Designing a nanobody against a bacterial tautomerase

How can a binder grip a largely helical surface on which charged, polar and nonpolar groups lie side by side? Covering nonpolar atoms is usually favorable, but each polar group taken out of water needs a new partner. This site on a tautomerase enzyme from Pseudomonadota poses that problem to a nanobody (VHH).

Target sequence: MPLMKIHVLKGRTSAEIEQLLDGIHQAMVTAFKVPERDLYQILNEHEPAHFRALDTGLDIPRTDKFIMVEVVTRPRSQTEKIQFYEGLCQVLHERCDIGSSDVMISMVENTDEDWSFGLGRAQFLLGDLATHRPGK

Starting nanobody: QVQLQESGGGLVQAGGSLRLSCVASGRPVSTLRTVWFRQAPGKERKFVAAISKYSIFYAESVKGRFTISRDNAKNTVHLQMNSLKPEDTAVYYCHSADFLLMGEYWGKGTQVTVSS

Computed backbone of the complex, before any changes:
């Protein structure tokens, strides 16, 4: 189960935002093989003065389409993470006209005990959800 | 849709070599991330190597012995396995994902057996 926090500049229409969020979800489900109902997205739109990014010295040009994607997730394999980085860029290019130079991703790992989806329950610890994630 | 077919497995003595092939159809391999996994009896499936237009990665246990490559003309990914050890004995699977159609594709697997 990933929690997705998406940071963008203001200026997209509602239709463009819906397409962006759907594309991010599509990439997440495909890369991590989670159910389509594993959907938690927070979109943050920023004024330019409050959204600063350079290139980490890598000579990566950014445009006003630049996005930052924070992912909070239970452990994922290295190959699944790399699959997500590449697959997200593919989906965003094809469906949103966002180039890979405008996609920055950072992941934060947590564990089963760090989740409560509601009702005050730790659903992974209580066996309300599947806890096996290898190759998923 | 993408279909994957492995070949090239077999029985080989320790120290020997095998070359596995994963032939893709439906999409050019140059546009895919192709991953080799292996599964020993009673064990979980483990990552071996991956190739995409962006990068090549290897599991630490196979670095320097295995080489992954792509032949675009034959729409094939190869895994050259040198200096084989008995612990390399497993069924080897190739895998890819289609991020536009949300599909996951696996080959049927090919057995590699390394005798001591």
């Amino acid at each position: 189960m990933p929690l997705m926090k998406i940071h963008v500049l203001k200026g997209r229409t509602s239709a463009e935002i819906e397409q962006l969020l759907d594309g991010i979800h599509q990439a997440m489900v495909t890369a991590f093989k989670v159910p389509e109902r594993d959907l938690y997205q927070i979109l943050n739109e920023h004024e330019p003065a409050h959204f600063r990014a350079l290139d980490t010295g890598l000579d990566i040009p950014r445009t006003d389409k630049f996005i930052m994607v924070e992912v909070v997730t239970r452990p994922r394999s290295q190959t699944e993470k790399i699959q997500f980085y590449e697959g997200l860029c593919q989906v965003l290019h094809e469906r949103c006209d966002i180039g890979s130079s405008d996609v920055m991703i950072s992941m934060v790992e947590n564990t089963d005990e760090d989740w409560s989806f509601g009702l005050g329950r730790a659903q992974f610890l209580l066996g309300d959800l599947a806890t096996h994630r290898p190759g998923k | 849709q993408v279909q994957l077919q492995e070949s090239g497995g077999g029985l080989v003595q320790a120290g020997g070599s095998l070359r596995l092939s994963c032939v893709a159809s439906g999409r050019p391999v140059s546009t895919l991330r192709t991953v080799w996994f292996r599964q020993a009896p009673g064990k979980e499936r483990k990552f071996v190597a991956a190739i995409s237009k962006y990068s090549i990665f290897y599991a630490e246990s196979v670095k320097g012995r295995f080489t992954i490559s792509r032949d675009n003309a034959k729409n094939t990914v190869h895994l050259q396995m040198n200096s084989l050890k008995p612990e390399d004995t497993a069924v080897y699977y190739c895998h890819s994902a289609d991020f536009l159609l949300m599909g996951e594709y696996w080959g049927k697997g090919t057995q590699v057996t390394v005798s001591s």

Every structure and binding effect described here is a computational prediction, not a measurement. Residues are numbered sequentially along each chain, without an antibody numbering scheme.

At the start, the binder's CDR3 loop sets F99 among target A27, T30, A31, Q83, G87 and V91, while CDR1 and CDR2 meet the stretch from target T79 to E86. Each variant is made from the best design so far, called the incumbent, and compared with it. All substitutions are in the binder.

1. Problem: What follows from changing D to S at position 98, in CDR3? Solution: Predicted binding is greatly reduced. Binder D98 only grazes target T30, yet with serine the nanobody cannot be placed reliably. So slight a contact does not explain the loss, though the aspartate may help shape its own loop.

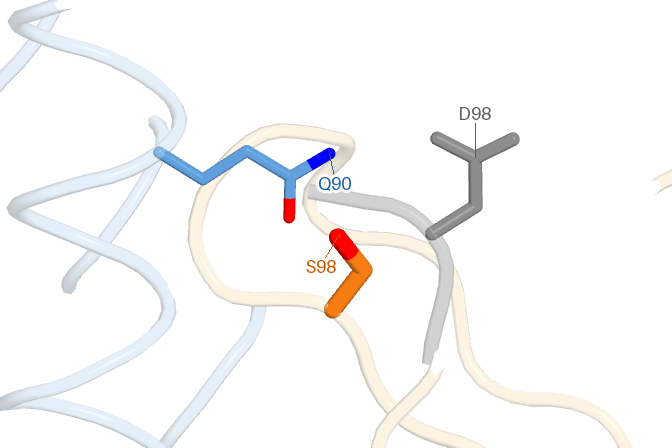
D to S at position 98 is overlaid on the incumbent's pose near target Q90, with the old side chain gray, the new one orange and the target blue. These views use one predicted model apiece and draw its polar contacts as dashes; some don't hold up in repeat predictions, and the text doesn't count them.

2. Problem: What is the effect of R to G at position 33, in CDR1? Solution: The modelled interface deteriorates sharply. The arginine hydrogen-bonds to target T79, lies against I82 and Q83, and forms a salt bridge with E86. Glycine has no side chain to supply these contacts, which probably explains why no convincing complex emerges.

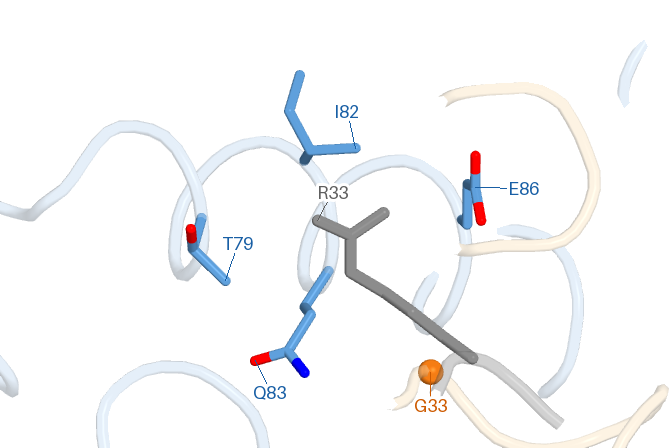
R to G at position 33 is shown with target T79, I82, Q83 and E86.

3. Problem: How does D to F at position 98 fare? Solution: Predicted affinity decreases steeply. The faint contact with target T30 gives way to an uncertain binding arrangement. Since a small polar residue and a large aromatic one both do badly, something particular to aspartate, perhaps its charge, seems to matter.

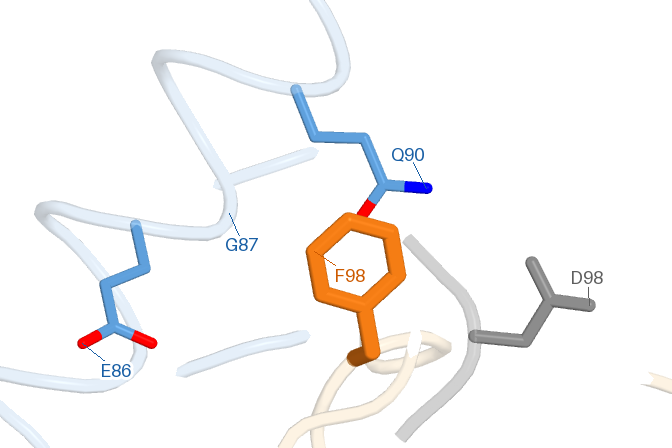
D to F at position 98 is overlaid on the incumbent's pose beside target E86, G87 and Q90.

4. Problem: What happens with R to Y at position 27, in CDR1, plus A to S at position 97, in CDR3? Solution: The pair is predicted to destabilize the complex severely. Binder R27 only brushes target Q90, and binder A97 is equally marginal at target T30 and Q83. These contacts do not explain why the variant lacks a dependable pose, and either substitution could be responsible.

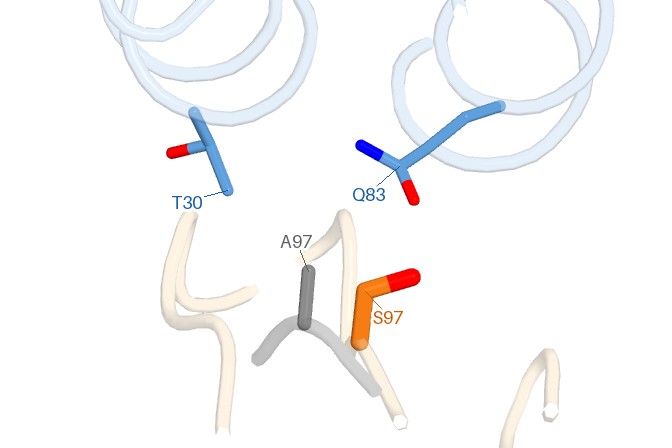
A to S at position 97 is overlaid on the incumbent's pose near target T30 and Q83.

5. Problem: What comes of Y to L at position 54, in CDR2, with L to I at position 100, in CDR3? Solution: Predicted binding is essentially unchanged, and the incumbent stays. Binder L54 rests on target E86 as the tyrosine does. Binder I100 keeps the backbone hydrogen bond to target Q26 and the packing against V91 and E94, and adds a backbone bond to target R95. Meanwhile, binder R33 loses its hydrogen bond to target T79, so gain and loss may cancel.

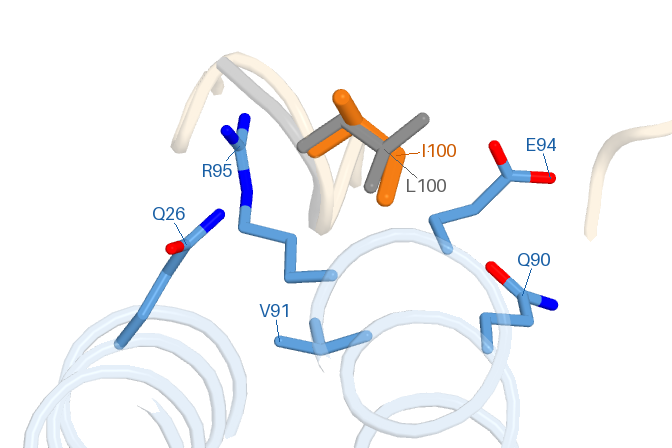
L to I at position 100 is shown with target Q26, Q90, V91, E94 and R95.

6. Problem: How does the design respond to F to L at position 99 together with L to V at position 100? Solution: The modelled interface deteriorates badly, leaving no trustworthy pose. In the incumbent, F99 spans two target helices and L100 leans on target V91 and E94. Shrinking both side chains plausibly leaves gaps, although this variant cannot separate their effects.

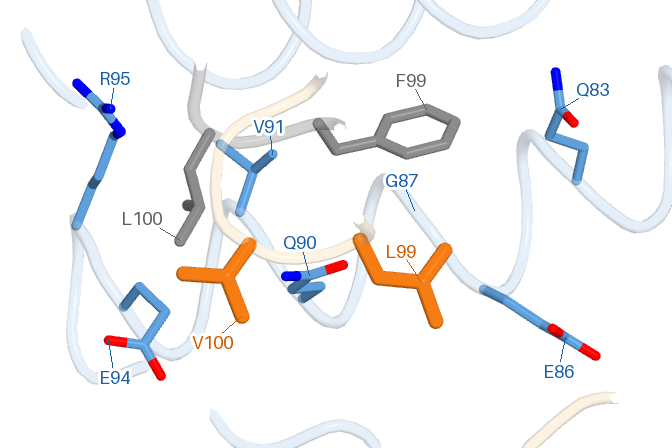
F to L at position 99 and L to V at position 100 are overlaid on the incumbent's pose near target Q83, G87, V91 and E94.

7. Problem: What results from S to Y at position 52, in CDR2, and L to P at position 101, in CDR3? Solution: Predicted affinity decreases greatly. Binder S52 hydrogen-bonds to target E86, whereas binder L101 has no consistent partner. The variant finds no clear placement. Tyrosine might crowd the glutamate, or proline might distort CDR3.

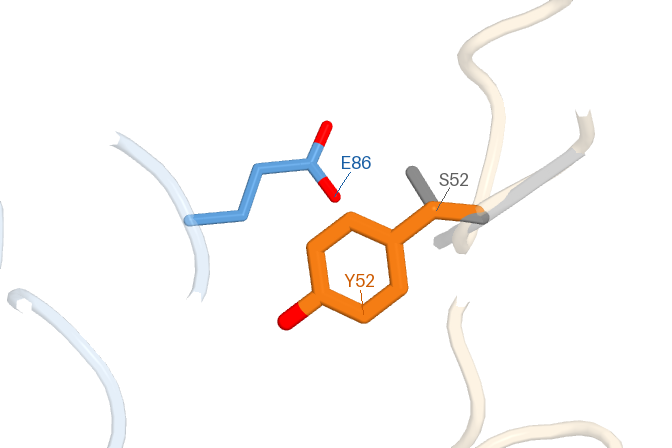
S to Y at position 52 is overlaid on the incumbent's pose beside target E86.

8. Problem: What is the effect of R to F at position 33 combined with E to D at position 104, in CDR3? Solution: Predicted binding is improved, and this variant becomes the incumbent. Binder F33 lies against target I82, Q83 and E86, giving up the arginine's hydrogen bond and salt bridge. Binder D104 keeps the contact with target K33 and adds a salt bridge to it. Binder V35 replaces F37 and F47 against target T79, and binder S55 loses its hydrogen bond to target E86. Given the glycine result, bulk may matter more than charge at position 33, but neither substitution can be credited alone.

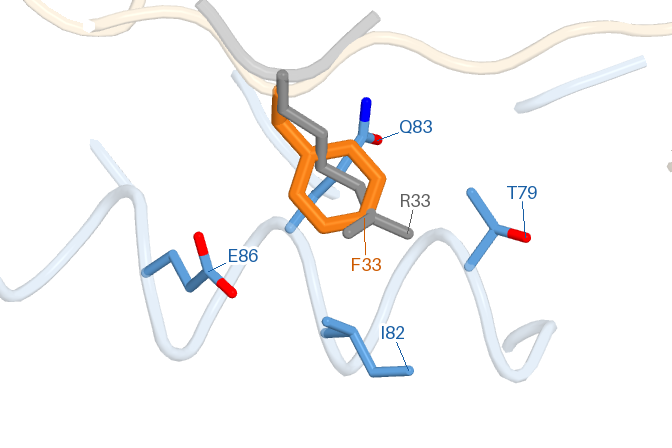
R to F at position 33 is shown with target T79, I82, Q83 and E86.

9. Problem: How do Y to A at position 54 and L to Y at position 100 fare together? Solution: They are predicted to destabilize the complex greatly, and its geometry becomes uncertain. Binder Y54 now only skims target E86 and S100, while binder L100 fits against target Q90, V91 and E94. An oversized tyrosine at position 100 is a plausible cause, though the alanine may contribute.

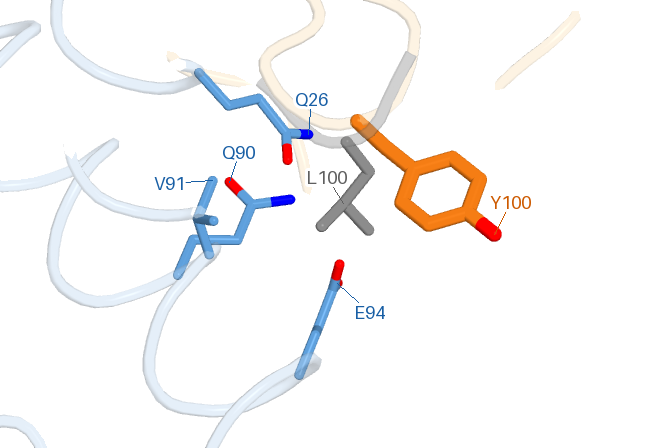
L to Y at position 100 is shown with target Q26, Q90, V91 and E94.

10. Problem: What follows from F to R at position 99? Solution: Predicted binding is sharply reduced, with no reliable pose. The phenyl ring sits among target A27, T30, A31, Q83 and G87, mostly small residues and all uncharged. Arginine would probably bury a charge there without adequate compensation.

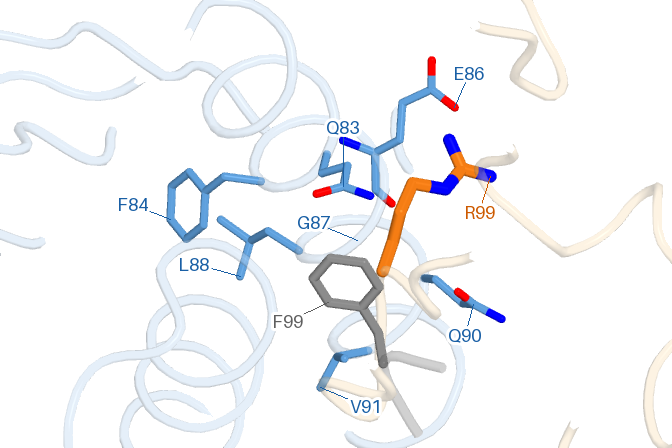
F to R at position 99 is overlaid on the incumbent's pose near target Q83, F84, E86, G87 and V91.

11. Problem: What does L to V at position 100 do alone? Solution: Predicted affinity decreases drastically. Leucine reaches target Q90, V91 and E94 while its backbone bonds to Q26, but valine yields no convincing complex. Isoleucine is tolerated in variant 5, so the difficulty seems to be valine's shorter reach more than its branching.

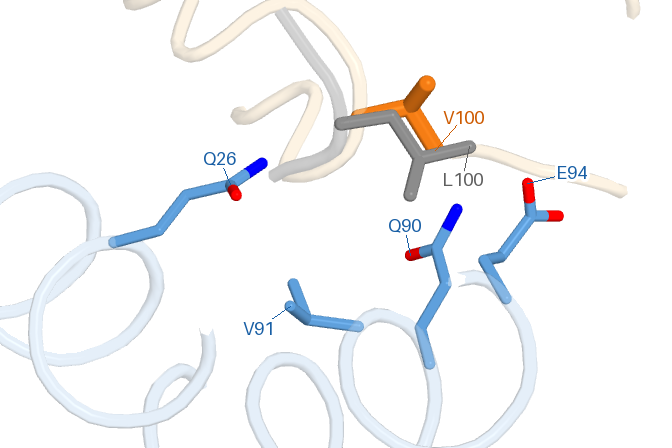
L to V at position 100 is shown with target Q26, Q90, V91 and E94.

12. Problem: How does the design respond to F to N at position 99? Solution: The modelled interface deteriorates severely, and the nanobody has no settled placement. Asparagine is smaller and polar, so it presumably cannot replace the ring's broad nonpolar contact with target A27, A31 and G87.

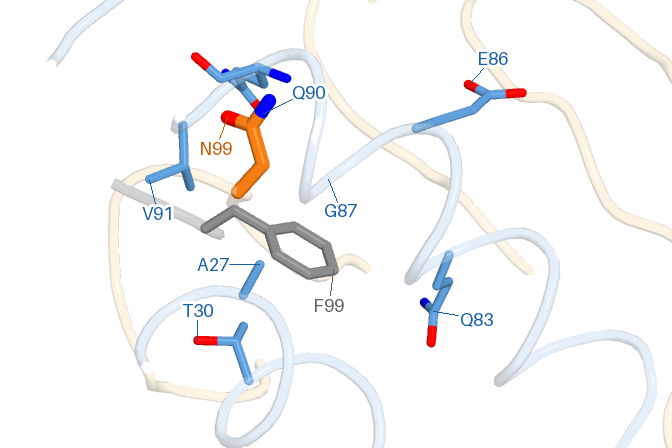
F to N at position 99 is overlaid on the incumbent's pose near target A27, T30, Q83, G87 and V91.

13. Problem: What comes of M to R at position 102, in CDR3? Solution: Predicted binding is reduced. Methionine touches target Q26, V29 and E36. Arginine keeps the Q26 contact and forms a salt bridge with E36, but loses V29. The new ion pair apparently does not repay the lost nonpolar contact and the cost of shedding water.

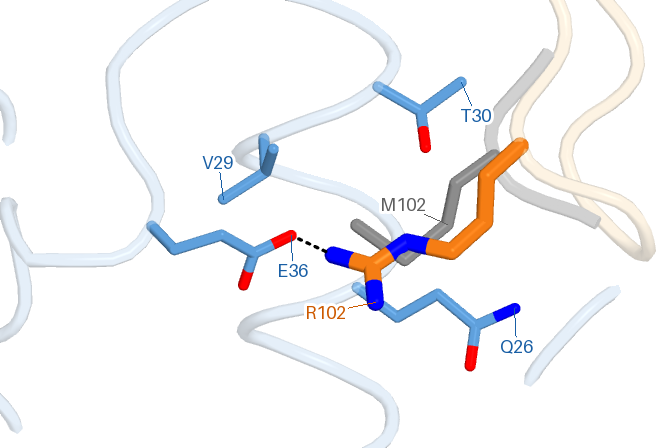
M to R at position 102 is shown with target Q26, V29, T30 and E36.

14. Problem: What results from F to W at position 99? Solution: The substitution is predicted to destabilize the complex severely, and no credible pose remains. Tryptophan is aromatic too, but its double ring may be too large for the space phenylalanine fills between target T30, A31, Q83 and G87.

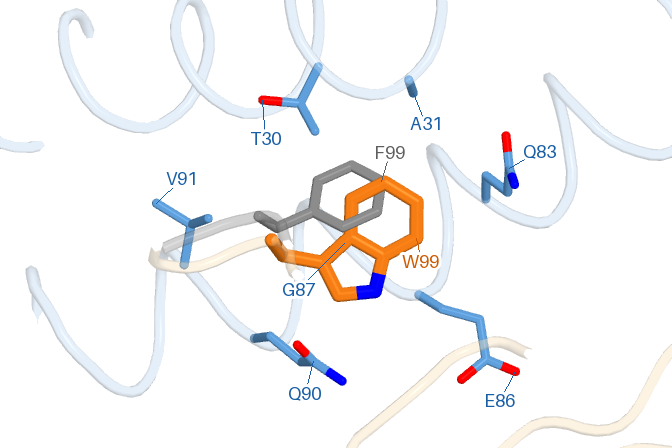
F to W at position 99 is shown with target T30, A31, Q83, G87 and V91.

15. Problem: How does F to V at position 57, in CDR2, fare? Solution: Predicted affinity increases, and V57 is carried forward. Phenylalanine presses on target I82, whereas valine only brushes Q78, T79 and I82. Binder S55 now meets target I82, and binder F47 takes over from V35 at target T79, although binder D104 loses its packing against target K33. The smaller side chain may let its neighbors settle more comfortably.

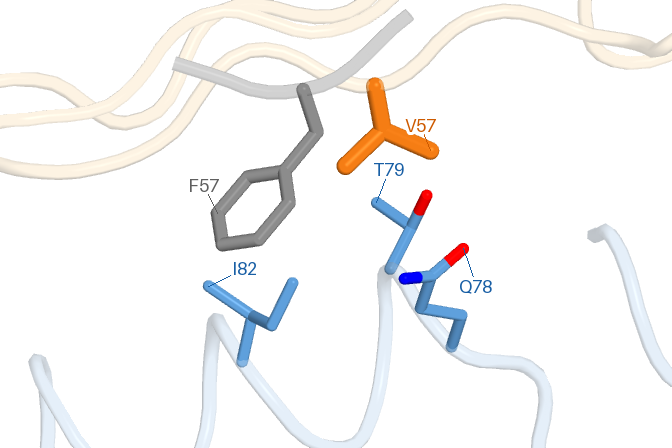
F to V at position 57 is shown with target Q78, T79 and I82.

16. Problem: What happens with S to T at position 52? Solution: The modelled interface improves, giving a new incumbent. Threonine retains the hydrogen bond to target E86 and adds contact with I82, probably through its extra methyl group. Binder F33 also trades contacts with target T79 and I82 for E86, G87 and Q90.

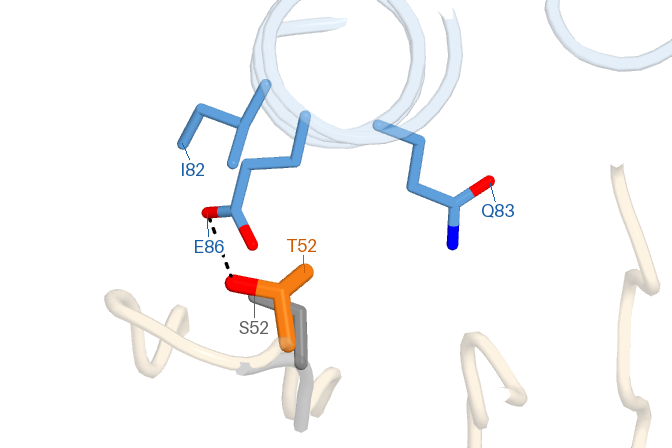
S to T at position 52 is shown with target I82, Q83 and E86.

17. Problem: What follows from T to F at position 31, in CDR1, with K to H at position 53, in CDR2? Solution: The pair is predicted to stabilize the complex, and both substitutions are kept. Before and after, binder position 31 only grazes target Q90, and position 53 makes a backbone hydrogen bond to target E86. The contacts explain neither the gain nor which substitution supplies it.

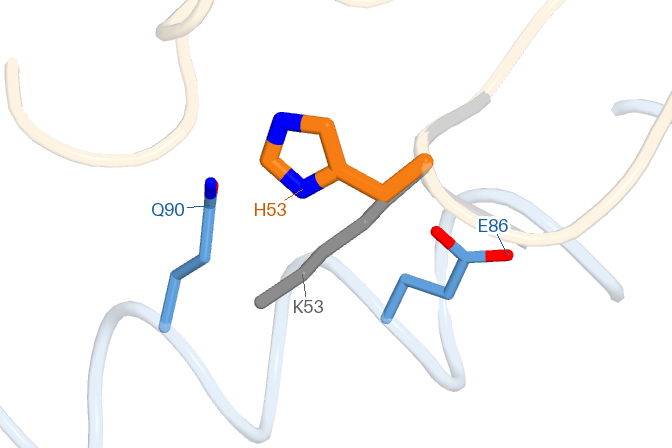
K to H at position 53 is shown with target E86 and Q90.

18. Problem: What is the effect of V to S at position 57 with F to I at position 99? Solution: Predicted binding is greatly reduced, with no dependable pose, so the incumbent stays. Binder V57 by now rests on target Q78, and binder F99 reaches target F84 as well as A27, T30, A31, Q83 and G87. The other results at position 99 point to the missing phenyl ring, but the serine may share the blame.

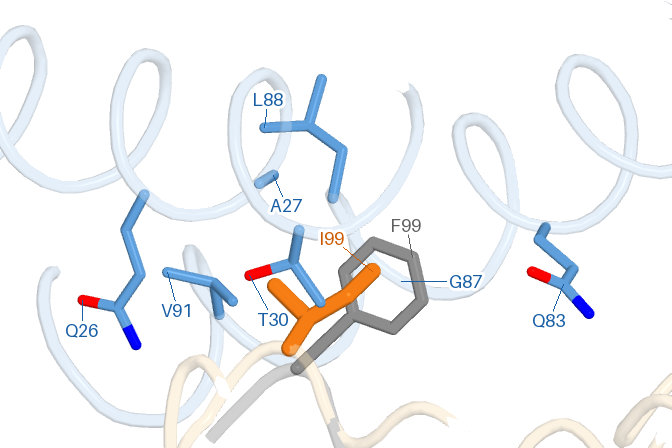
F to I at position 99 is overlaid on the incumbent's pose near target Q26, A27, T30, Q83 and G87.

The best design overall is variant 17, whose predicted binding is greatly improved over the start and whose interface is modelled with confidence. It carries the new residues F31, F33, T52, H53, V57 and D104.

Final nanobody: QVQLQESGGGLVQAGGSLRLSCVASGRPVSFLFTVWFRQAPGKERKFVAAITHYSIVYAESVKGRFTISRDNAKNTVHLQMNSLKPEDTAVYYCHSADFLLMGDYWGKGTQVTVSS

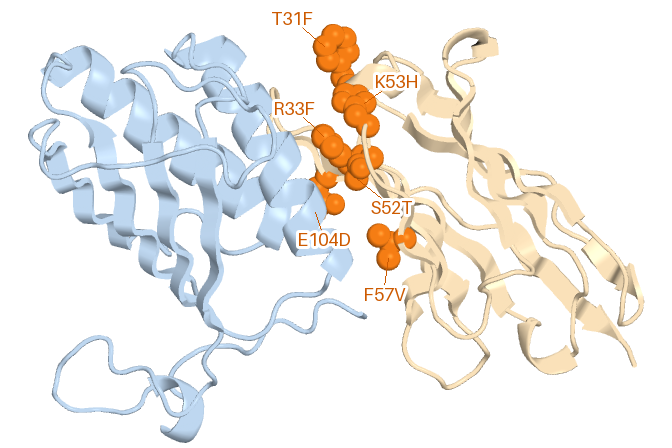
The whole final complex is shown with the target pale blue, the binder pale orange and the side chains that differ from the start as orange spheres.

What does this target want from a binder? In CDR3, the predictions favor phenylalanine at position 99, lodged between two target helices, and leucine or perhaps isoleucine at 100, with both backbones hydrogen-bonded to target Q26. They also favor keeping aspartate at 98, despite its scant contact, and methionine over arginine at 102.

Around target I82 and E86, they favor threonine at binder position 52, which offers both a hydrogen bond and nonpolar contact, and valine over phenylalanine at 57. Position 33 appears to need a substantial side chain. Binder F33 with D104, and F31 with H53, are supported only as pairs.

The predictions argue against glycine at binder position 33, valine at 100 and every tested replacement of D98 or F99. Tyrosine at 52 or 100, proline at 101, and tyrosine at 27 with serine at 97 also deserve caution, although each appears only alongside another substitution.